Reshaping a minibinder against a Photobacterium DUF3316 protein

A phenylalanine juts from the greasy first helix of our target, a DUF3316 domain-containing protein from Photobacterium, and every helix of the 73-residue starting minibinder reaches toward it. The structures and binding effects described here come from a structure prediction model and its scoring of the interface, not from measurement.

The target: MKKIFLATLIFLFSSSIFAQNIGNNSDRLGDKQLKTAVMQDKSAAVVAGNNIRDNLDTLNSLELSKKLNIWRNTYNSTKLKNTSMTIDELYAQNGTVSYQAIVNVRYQYTVRESNK

The starting binder: SEEELERLYEQSDIFVEELIRIIEEEGEDFESLFDDFESIAEEALGNDEERIDIALDFIQYILNRANEIIESQ

Predicted complex (target, then binder):
Amino acid sequence: MKKIFLATLIFLFSSSIFAQNIGNNSDRLGDKQLKTAVMQDKSAAVVAGNNIRDNLDTLNSLELSKKLNIWRNTYNSTKLKNTSMTIDELYAQNGTVSYQAIVNVRYQYTVRESNK
Amino acid sequence: SEEELERLYEQSDIFVEELIRIIEEEGEDFESLFDDFESIAEEALGNDEERIDIALDFIQYILNRANEIIESQ
């Protein structure tokens, strides 16, 4: 049952075993590439890449942490800094060309700093 | 203590597995689980904002791990 599980987790943080004064937060910068599907039409790849960028602009911190798969960041700390896009051209042996947009995402977040 | 917190993270696989079951079998989503956890934490931990923040960091971590596994299936 969901609520019993969540309450059990909370109990771990309420116990007297859990010591206070756990570190300070440190600011970090991250980079990630998000790729579109490979497409036959260059303009379709550009549109798909811009859709990724537009989607990122709608995400809150929690959704950004999930989308960017950030390792152990503090909650509510992830912010998008900027995005850029490049288009890869993929040349097949038979001479056909296909396209894939690469969205480069720069973001910031904080982590709980480990003491010493 | 930091050691206790790190041990919790290192032993989190059990919690991740249960979250996957809850999401898949009970139809819960990532954001609603986080919101439910936040509400329970505020009720249970009261004015201890540091403990609440640490708990929220942990639930985010195991939810992200659960989501990554589900999406990779």

That phenylalanine is target F13. The site also includes a second helix bearing L62, E63 and K66, a loop from W71 to N76, and R112 on a strand. Each round makes two changes to the parent, the best binder so far. Changed residues always belong to the binder.

Round 1: what do E4→I and I54→D do? In the parent, E4 touches target I17, and I54 lies against target F13, I22 and R112.

Result: the variant is inferior by the score. I4 adds target F18, while D54 keeps F13, loses I22 and forms a salt bridge with R112. A charge beside an aromatic ring may cost more than the bridge repays.

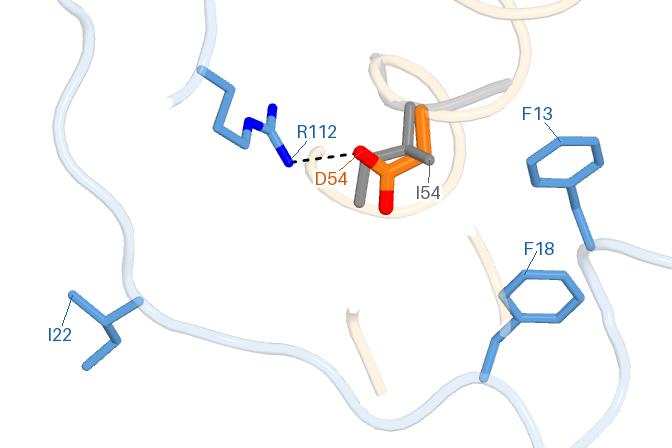
I54→D near target F13, I22 and R112, with the old side chain gray, the new one orange and the target blue. Throughout, dashed lines are the polar contacts of just the one model drawn; the text goes by what most predictions agree on, which may be fewer bonds.

Round 2: how about E2→Q with Q60→D? E2 meets target I22 and N115. Q60, in helix 3, rests on target L62 and Y75 and hydrogen bonds to N73.

Result: binding is predicted to diminish sharply. The binder cannot be placed reliably, so there are no new contacts to read. Aspartate may be too short for glutamine's hydrogen bonds.

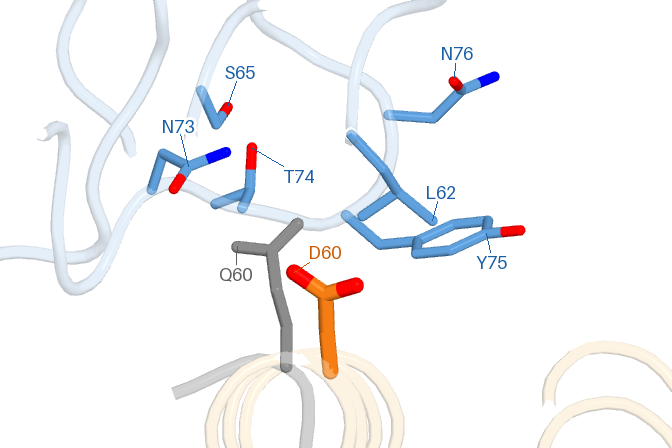
Q60→D among target L62, N73 and Y75.

Round 3: what happens with E31→V and N64→L? E31 pairs with target K66 but sits near the like-charged E63, and N64 hydrogen bonds to target S65.

Result: the score is essentially level, and the parent stays. V31 touches target E63, and L64 lies against L62, S65 and K66. Added packing may roughly offset the lost polar bonds.

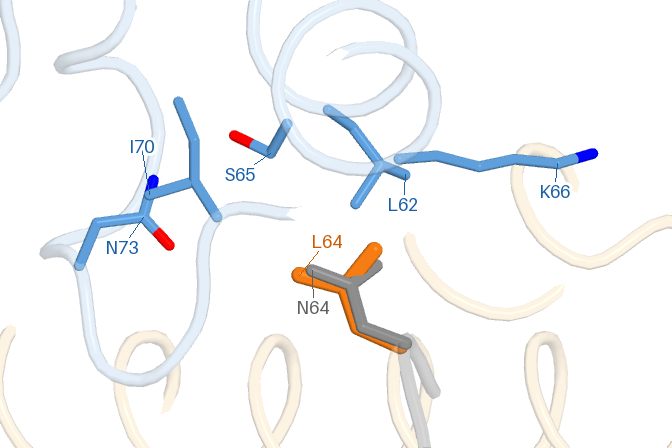
N64→L beside target L62, S65 and K66.

Round 4: do S1→Y and L56→M matter? S1 only grazes the target around I17, while L56 leans on target Y75.

Result: the pair is predicted to diminish binding. Y1 reaches target Q20 and M56 stays on Y75, so the contacts offer no clear explanation.

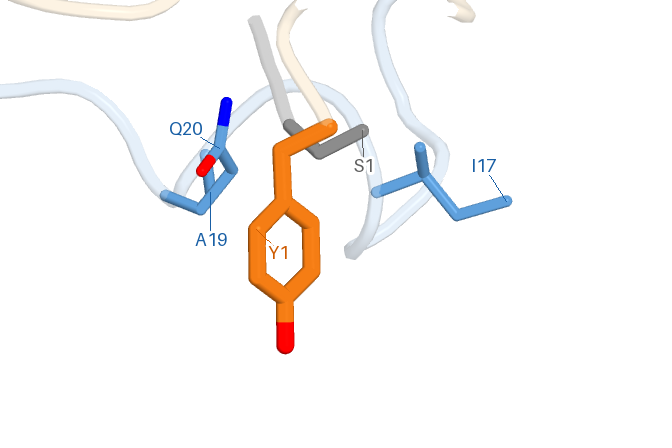
S1→Y near target I17, A19 and Q20.

Round 5: what about L5→V and D57→E? L5 touches target F18 and I22. D57 meets target T74, bonds to the Y75 backbone and pairs with R112.

Result: by the score, this design is inferior. V5 loses target I22. E57 keeps the salt bridge but drops the backbone bond, and binder D53 and Q60 leave Y75. The longer acid may disturb the fit along this loop.

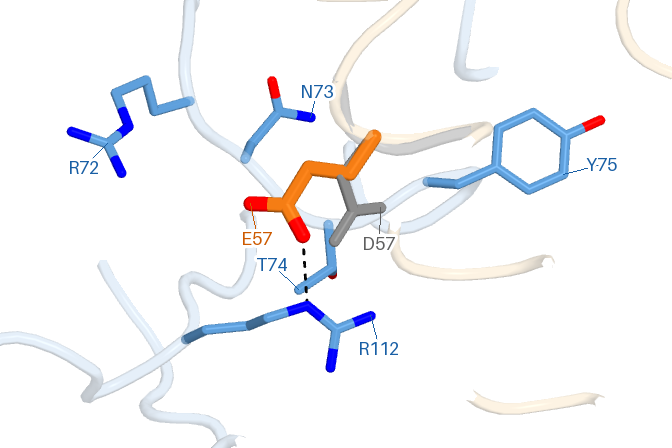
D57→E with target T74, Y75 and R112.

Round 6: how do E6→D and L33→Y fare? E6 forms a salt bridge with target R72, and L33 touches target K2.

Result: predicted binding diminishes. Both contacts survive, and D6 adds a hydrogen bond to target S114. The cost may lie elsewhere, as binder E31 loses its bridge to target K66 and binder D53 leaves target Y75.

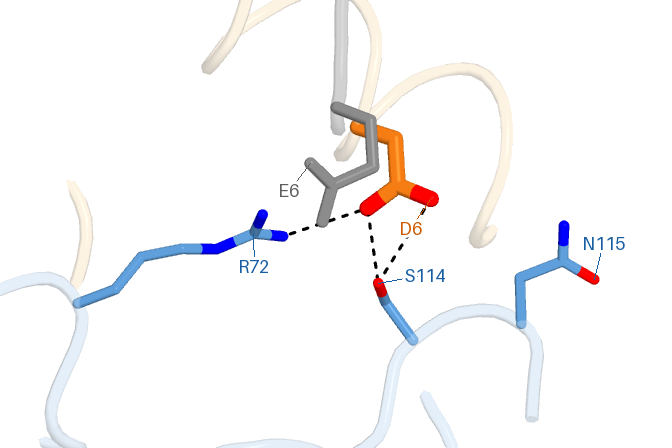
E6→D beside target R72, S114 and N115.

Round 7: what comes of E4→Y and Q60→R? E4 rests on target I17, and Q60 sits among target L62, N73 and Y75.

Result: this variant is far inferior by the score, with no dependable bound arrangement. Both replacements of Q60 accompany a collapse, suggesting that its spot suits a neutral amide, though neither is tested alone.

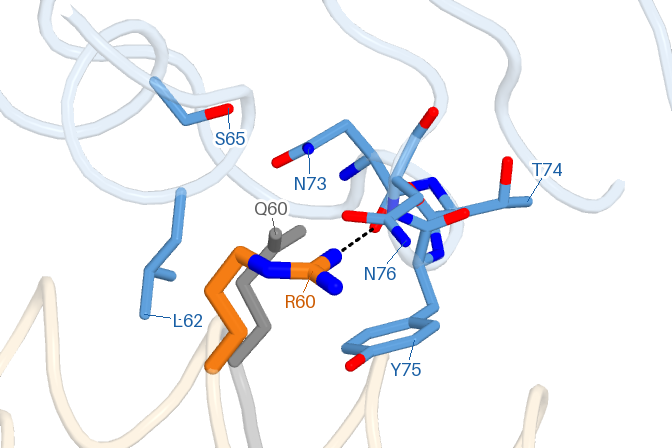
Q60→R among target L62, N73 and Y75.

Round 8: what if the changes are F37→K and D53→Y? F37, in helix 2, covers target L6, L9 and I10, and D53 hydrogen bonds to target Y75.

Result: together they are predicted to diminish binding. K37 keeps target L6 but trades L9 and I10 for Y75, which Y53 touches without a hydrogen bond. Lysine is probably a poor cover for an oily helix.

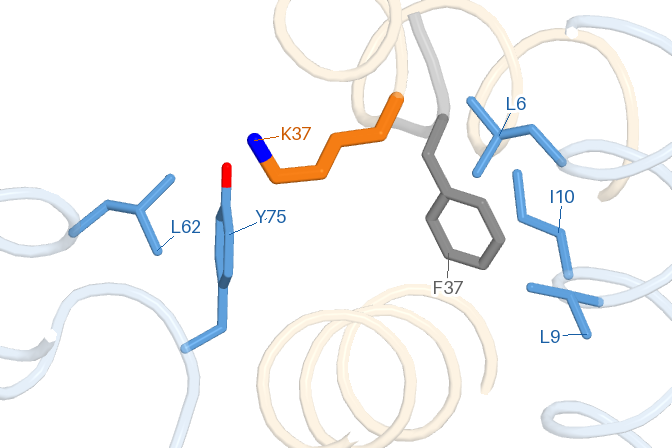
F37→K with target L6, L9, I10 and Y75.

Round 9: where do E6→D and F34→W lead? E6 pairs with target R72, and F34 lies against target L62 and Y75.

Result: the design scores as inferior. Both new residues keep those partners, but binder E31 loses its bridge to target K66. That also happens in round 6, so the shared D6 is as much a suspect as the bulky tryptophan.

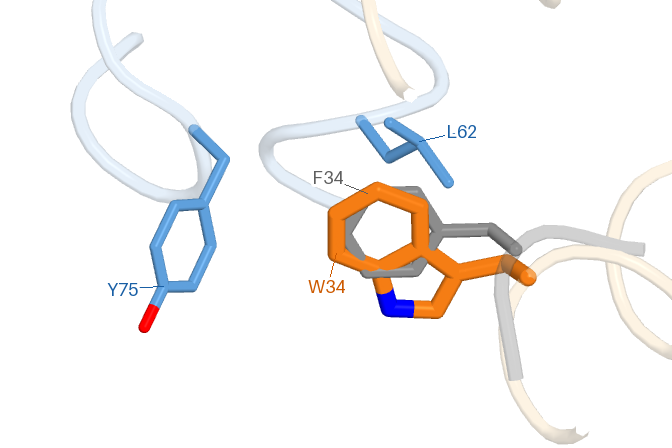
F34→W beside target L62 and Y75.

Round 10: what do I54→N and I59→Q bring? I54 contacts target F13, I22 and R112, while I59 just brushes target L6 and L9.

Result: predicted binding diminishes greatly, and no trustworthy complex emerges. Polar amides on this hydrophobic stretch of helix 3 could upset the interface, the binder's own fold, or both.

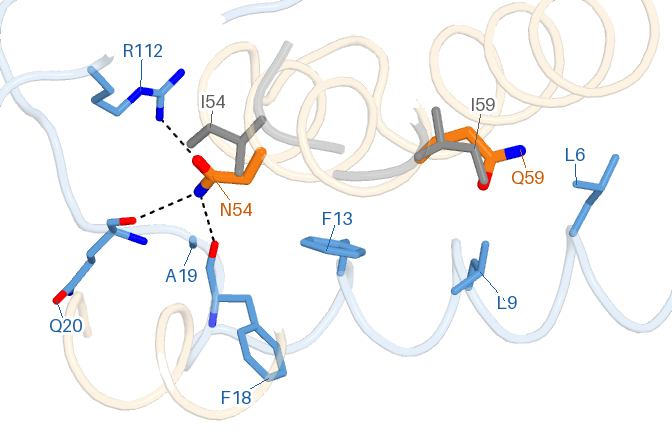
I54→N and I59→Q with target L6, L9, F13 and R112.

Round 11: how does the binder take E4→A and F30→Y? E4 touches target I17, and F30 rests on target L62 and K66.

Result: predicted binding is about unchanged, so the parent stays. A4 adds target F18, and Y30 keeps the old ring's partners. Gains may be balanced by binder D53 and Q60 slipping off target Y75.

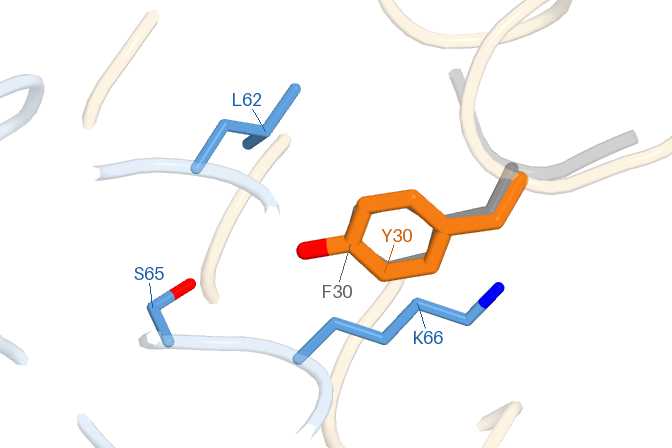
F30→Y near target L62, S65 and K66.

Round 12: what follows from F37→V and A55→F? F37 spans target L6, L9 and I10, and little A55 touches target F13.

Result: the outcome is inferior by the score. F55 reaches target L9, I10 and F13, but V37 leaves that helix. A ring supplied from helix 3 apparently does not replace the one removed from helix 2.

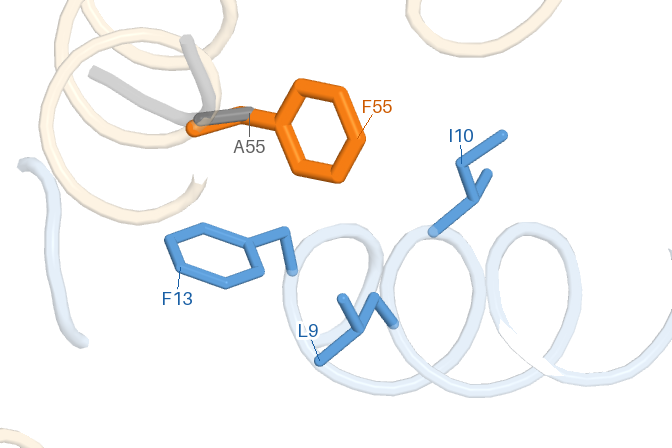
A55→F against target L9, I10 and F13.

Round 13: what about E6→M with F30→Q? The old residues hold target R72 by charge and target L62 and K66 by packing, respectively.

Result: these changes are predicted to diminish binding. M6 gives up the salt bridge and touches target S114, and Q30 retains only L62. Losing either the charge pair or the hydrophobic surface could be responsible.

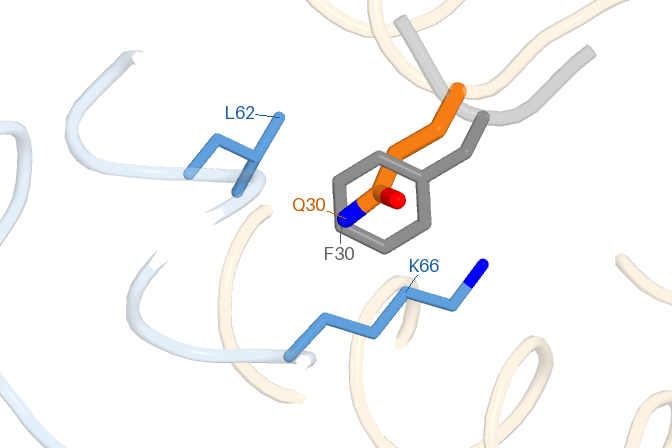
F30→Q beside target L62 and K66.

Round 14: how do F30→D and Y61→V compare with the parent? F30 sits on target L62 and K66, and Y61 lies along target W71 and R72.

Result: the score rates them inferior. D30 gains a salt bridge with target K66 but abandons L62, and V61 meets the same partners with a smaller side chain. The bridge probably cannot repay the lost packing.

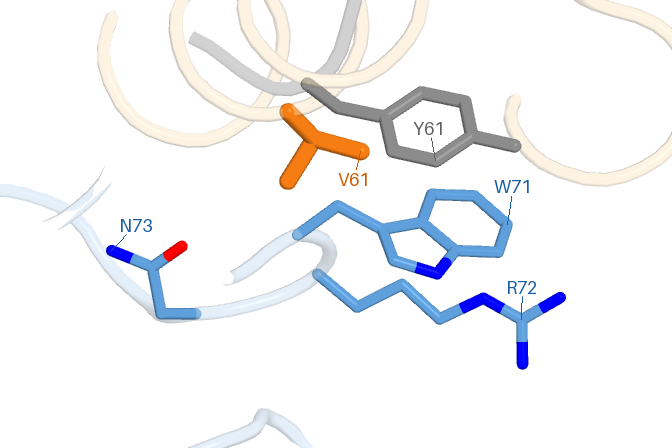
Y61→V near target W71, R72 and N73.

Round 15: what is the effect of I22→L and E31→N? Binder I22 touches target K2 and F5. E31 is attracted by target K66 and repelled by E63.

Result: the pair is predicted to boost binding, and this design becomes the parent. L22 keeps the same neighbors, while N31 gives up the salt bridge and hydrogen bonds to target E63. Turning repulsion into a bond is a plausible reason, since V31 in round 3 removes the charge with no net gain. L22 may contribute too.

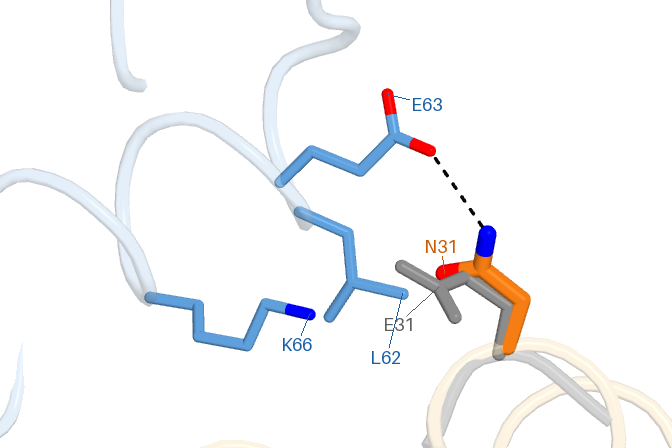
E31→N with target L62, E63 and K66.

Round 16: what do E2→P and F15→M do to this parent? Here E2 touches target S114, and F15 covers target F5, L9 and L12.

Result: binding is predicted to diminish. P2 hardly reaches the target, and M15 loses target L12. Thinner contact at both positions is the likely cause.

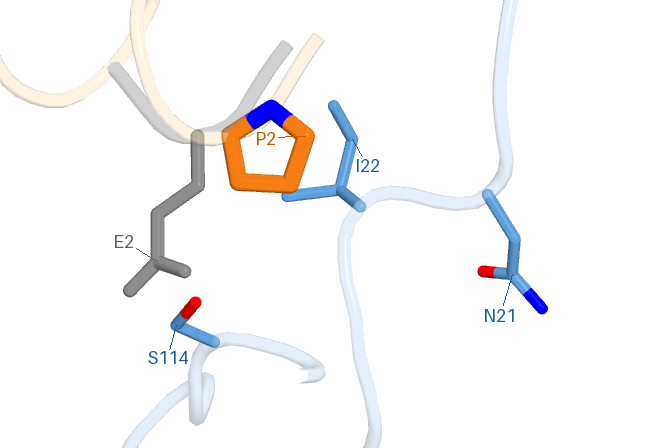
E2→P near target N21, I22 and S114.

Round 17: what happens with the larger side chains of F30→W and A55→I? F30 contacts target L62 and K66, and A55 contacts target F13.

Result: the variant is inferior to its parent by the score. W30 adds target E63 and I55 adds I10, but binder L45 leaves target F13 and binder R51 loses its bond to the target S15 backbone. As in round 12, bulk at position 55 may crowd its neighbors.

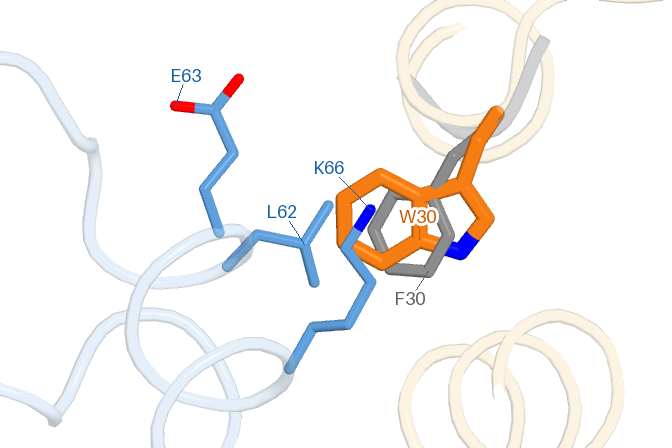
F30→W beside target L62, E63 and K66.

Round 18: how does E4→A fare with F30→I? E4 still rests on target I17, and F30 on target L62 and K66.

Result: this design is superior by the score, and both changes carry forward. A4 touches target I17 and F18, and I30 keeps L62. Binder N31 gains a bond to target N60, and binder N64 shifts from target S65 to L62. A compact hydrophobe at position 30 may let these neighbors settle. E4→A brings no net gain alongside Y30 in round 11, though that parent differs.

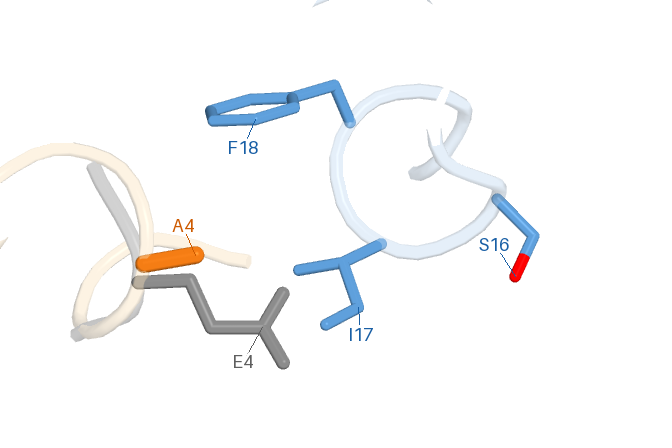
E4→A near target S16, I17 and F18.

Round 19: what do F34→M and E38→K give? F34 lies against target L62 and Y75, while E38 has no consistent target partner.

Result: the changes are predicted to boost binding and are kept. M34 holds both partners, and K38 lies against target Y75 as binder D53 leaves it. Binder I59 now meets target L9 and I10, and binder Q60 bonds to the target N76 backbone. Flexible chains may fit around the tyrosine more easily, but their separate contributions are unknown.

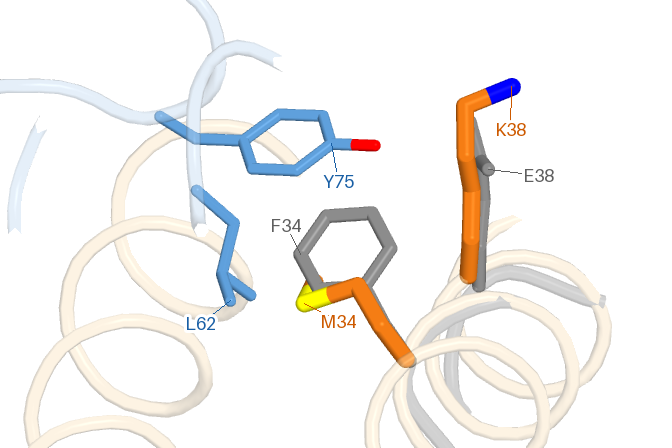
F34→M and E38→K beside target L62 and Y75.

The best design carries E4→A, I22→L, F30→I, E31→N, F34→M and E38→K, and is far superior to the start by the score.

Its sequence: SEEALERLYEQSDIFVEELIRLIEEEGEDINSLMDDFKSIAEEALGNDEERIDIALDFIQYILNRANEIIESQ

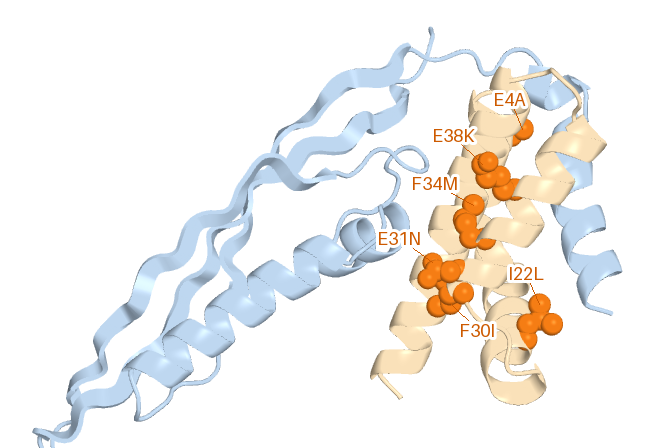
The final complex, with the target pale blue, the binder pale orange and the side chains that differ from the start as orange spheres.

So what does this target want? Because the changes come in pairs, the lessons for single positions are inferences. Along the target's first helix, from F5 to F13, the predictions favor a hydrophobic cover: rings at binder positions 15 and 37, aliphatic chains at 22, 54 and 59, and a small alanine at 55. Around the target's loop they favor polar groups of the right reach, with binder Q60 bonding to target N73, binder D57 linking the target Y75 backbone and R112, and binder E6 pairing with target R72. Binder Y61 supplies a broad surface for target W71.

Near target L62, E63 and Y75, the predictions favor a compact hydrophobe at binder position 30, a neutral hydrogen bonder at 31, and flexible methionine and lysine at 34 and 38. They argue against a charge at 60, polar residues at 37, 54 or 59, extra bulk at 55, and tryptophan at 30 or 34. Giving up hydrophobic contact to gain a salt bridge also looks like a poor trade on this surface.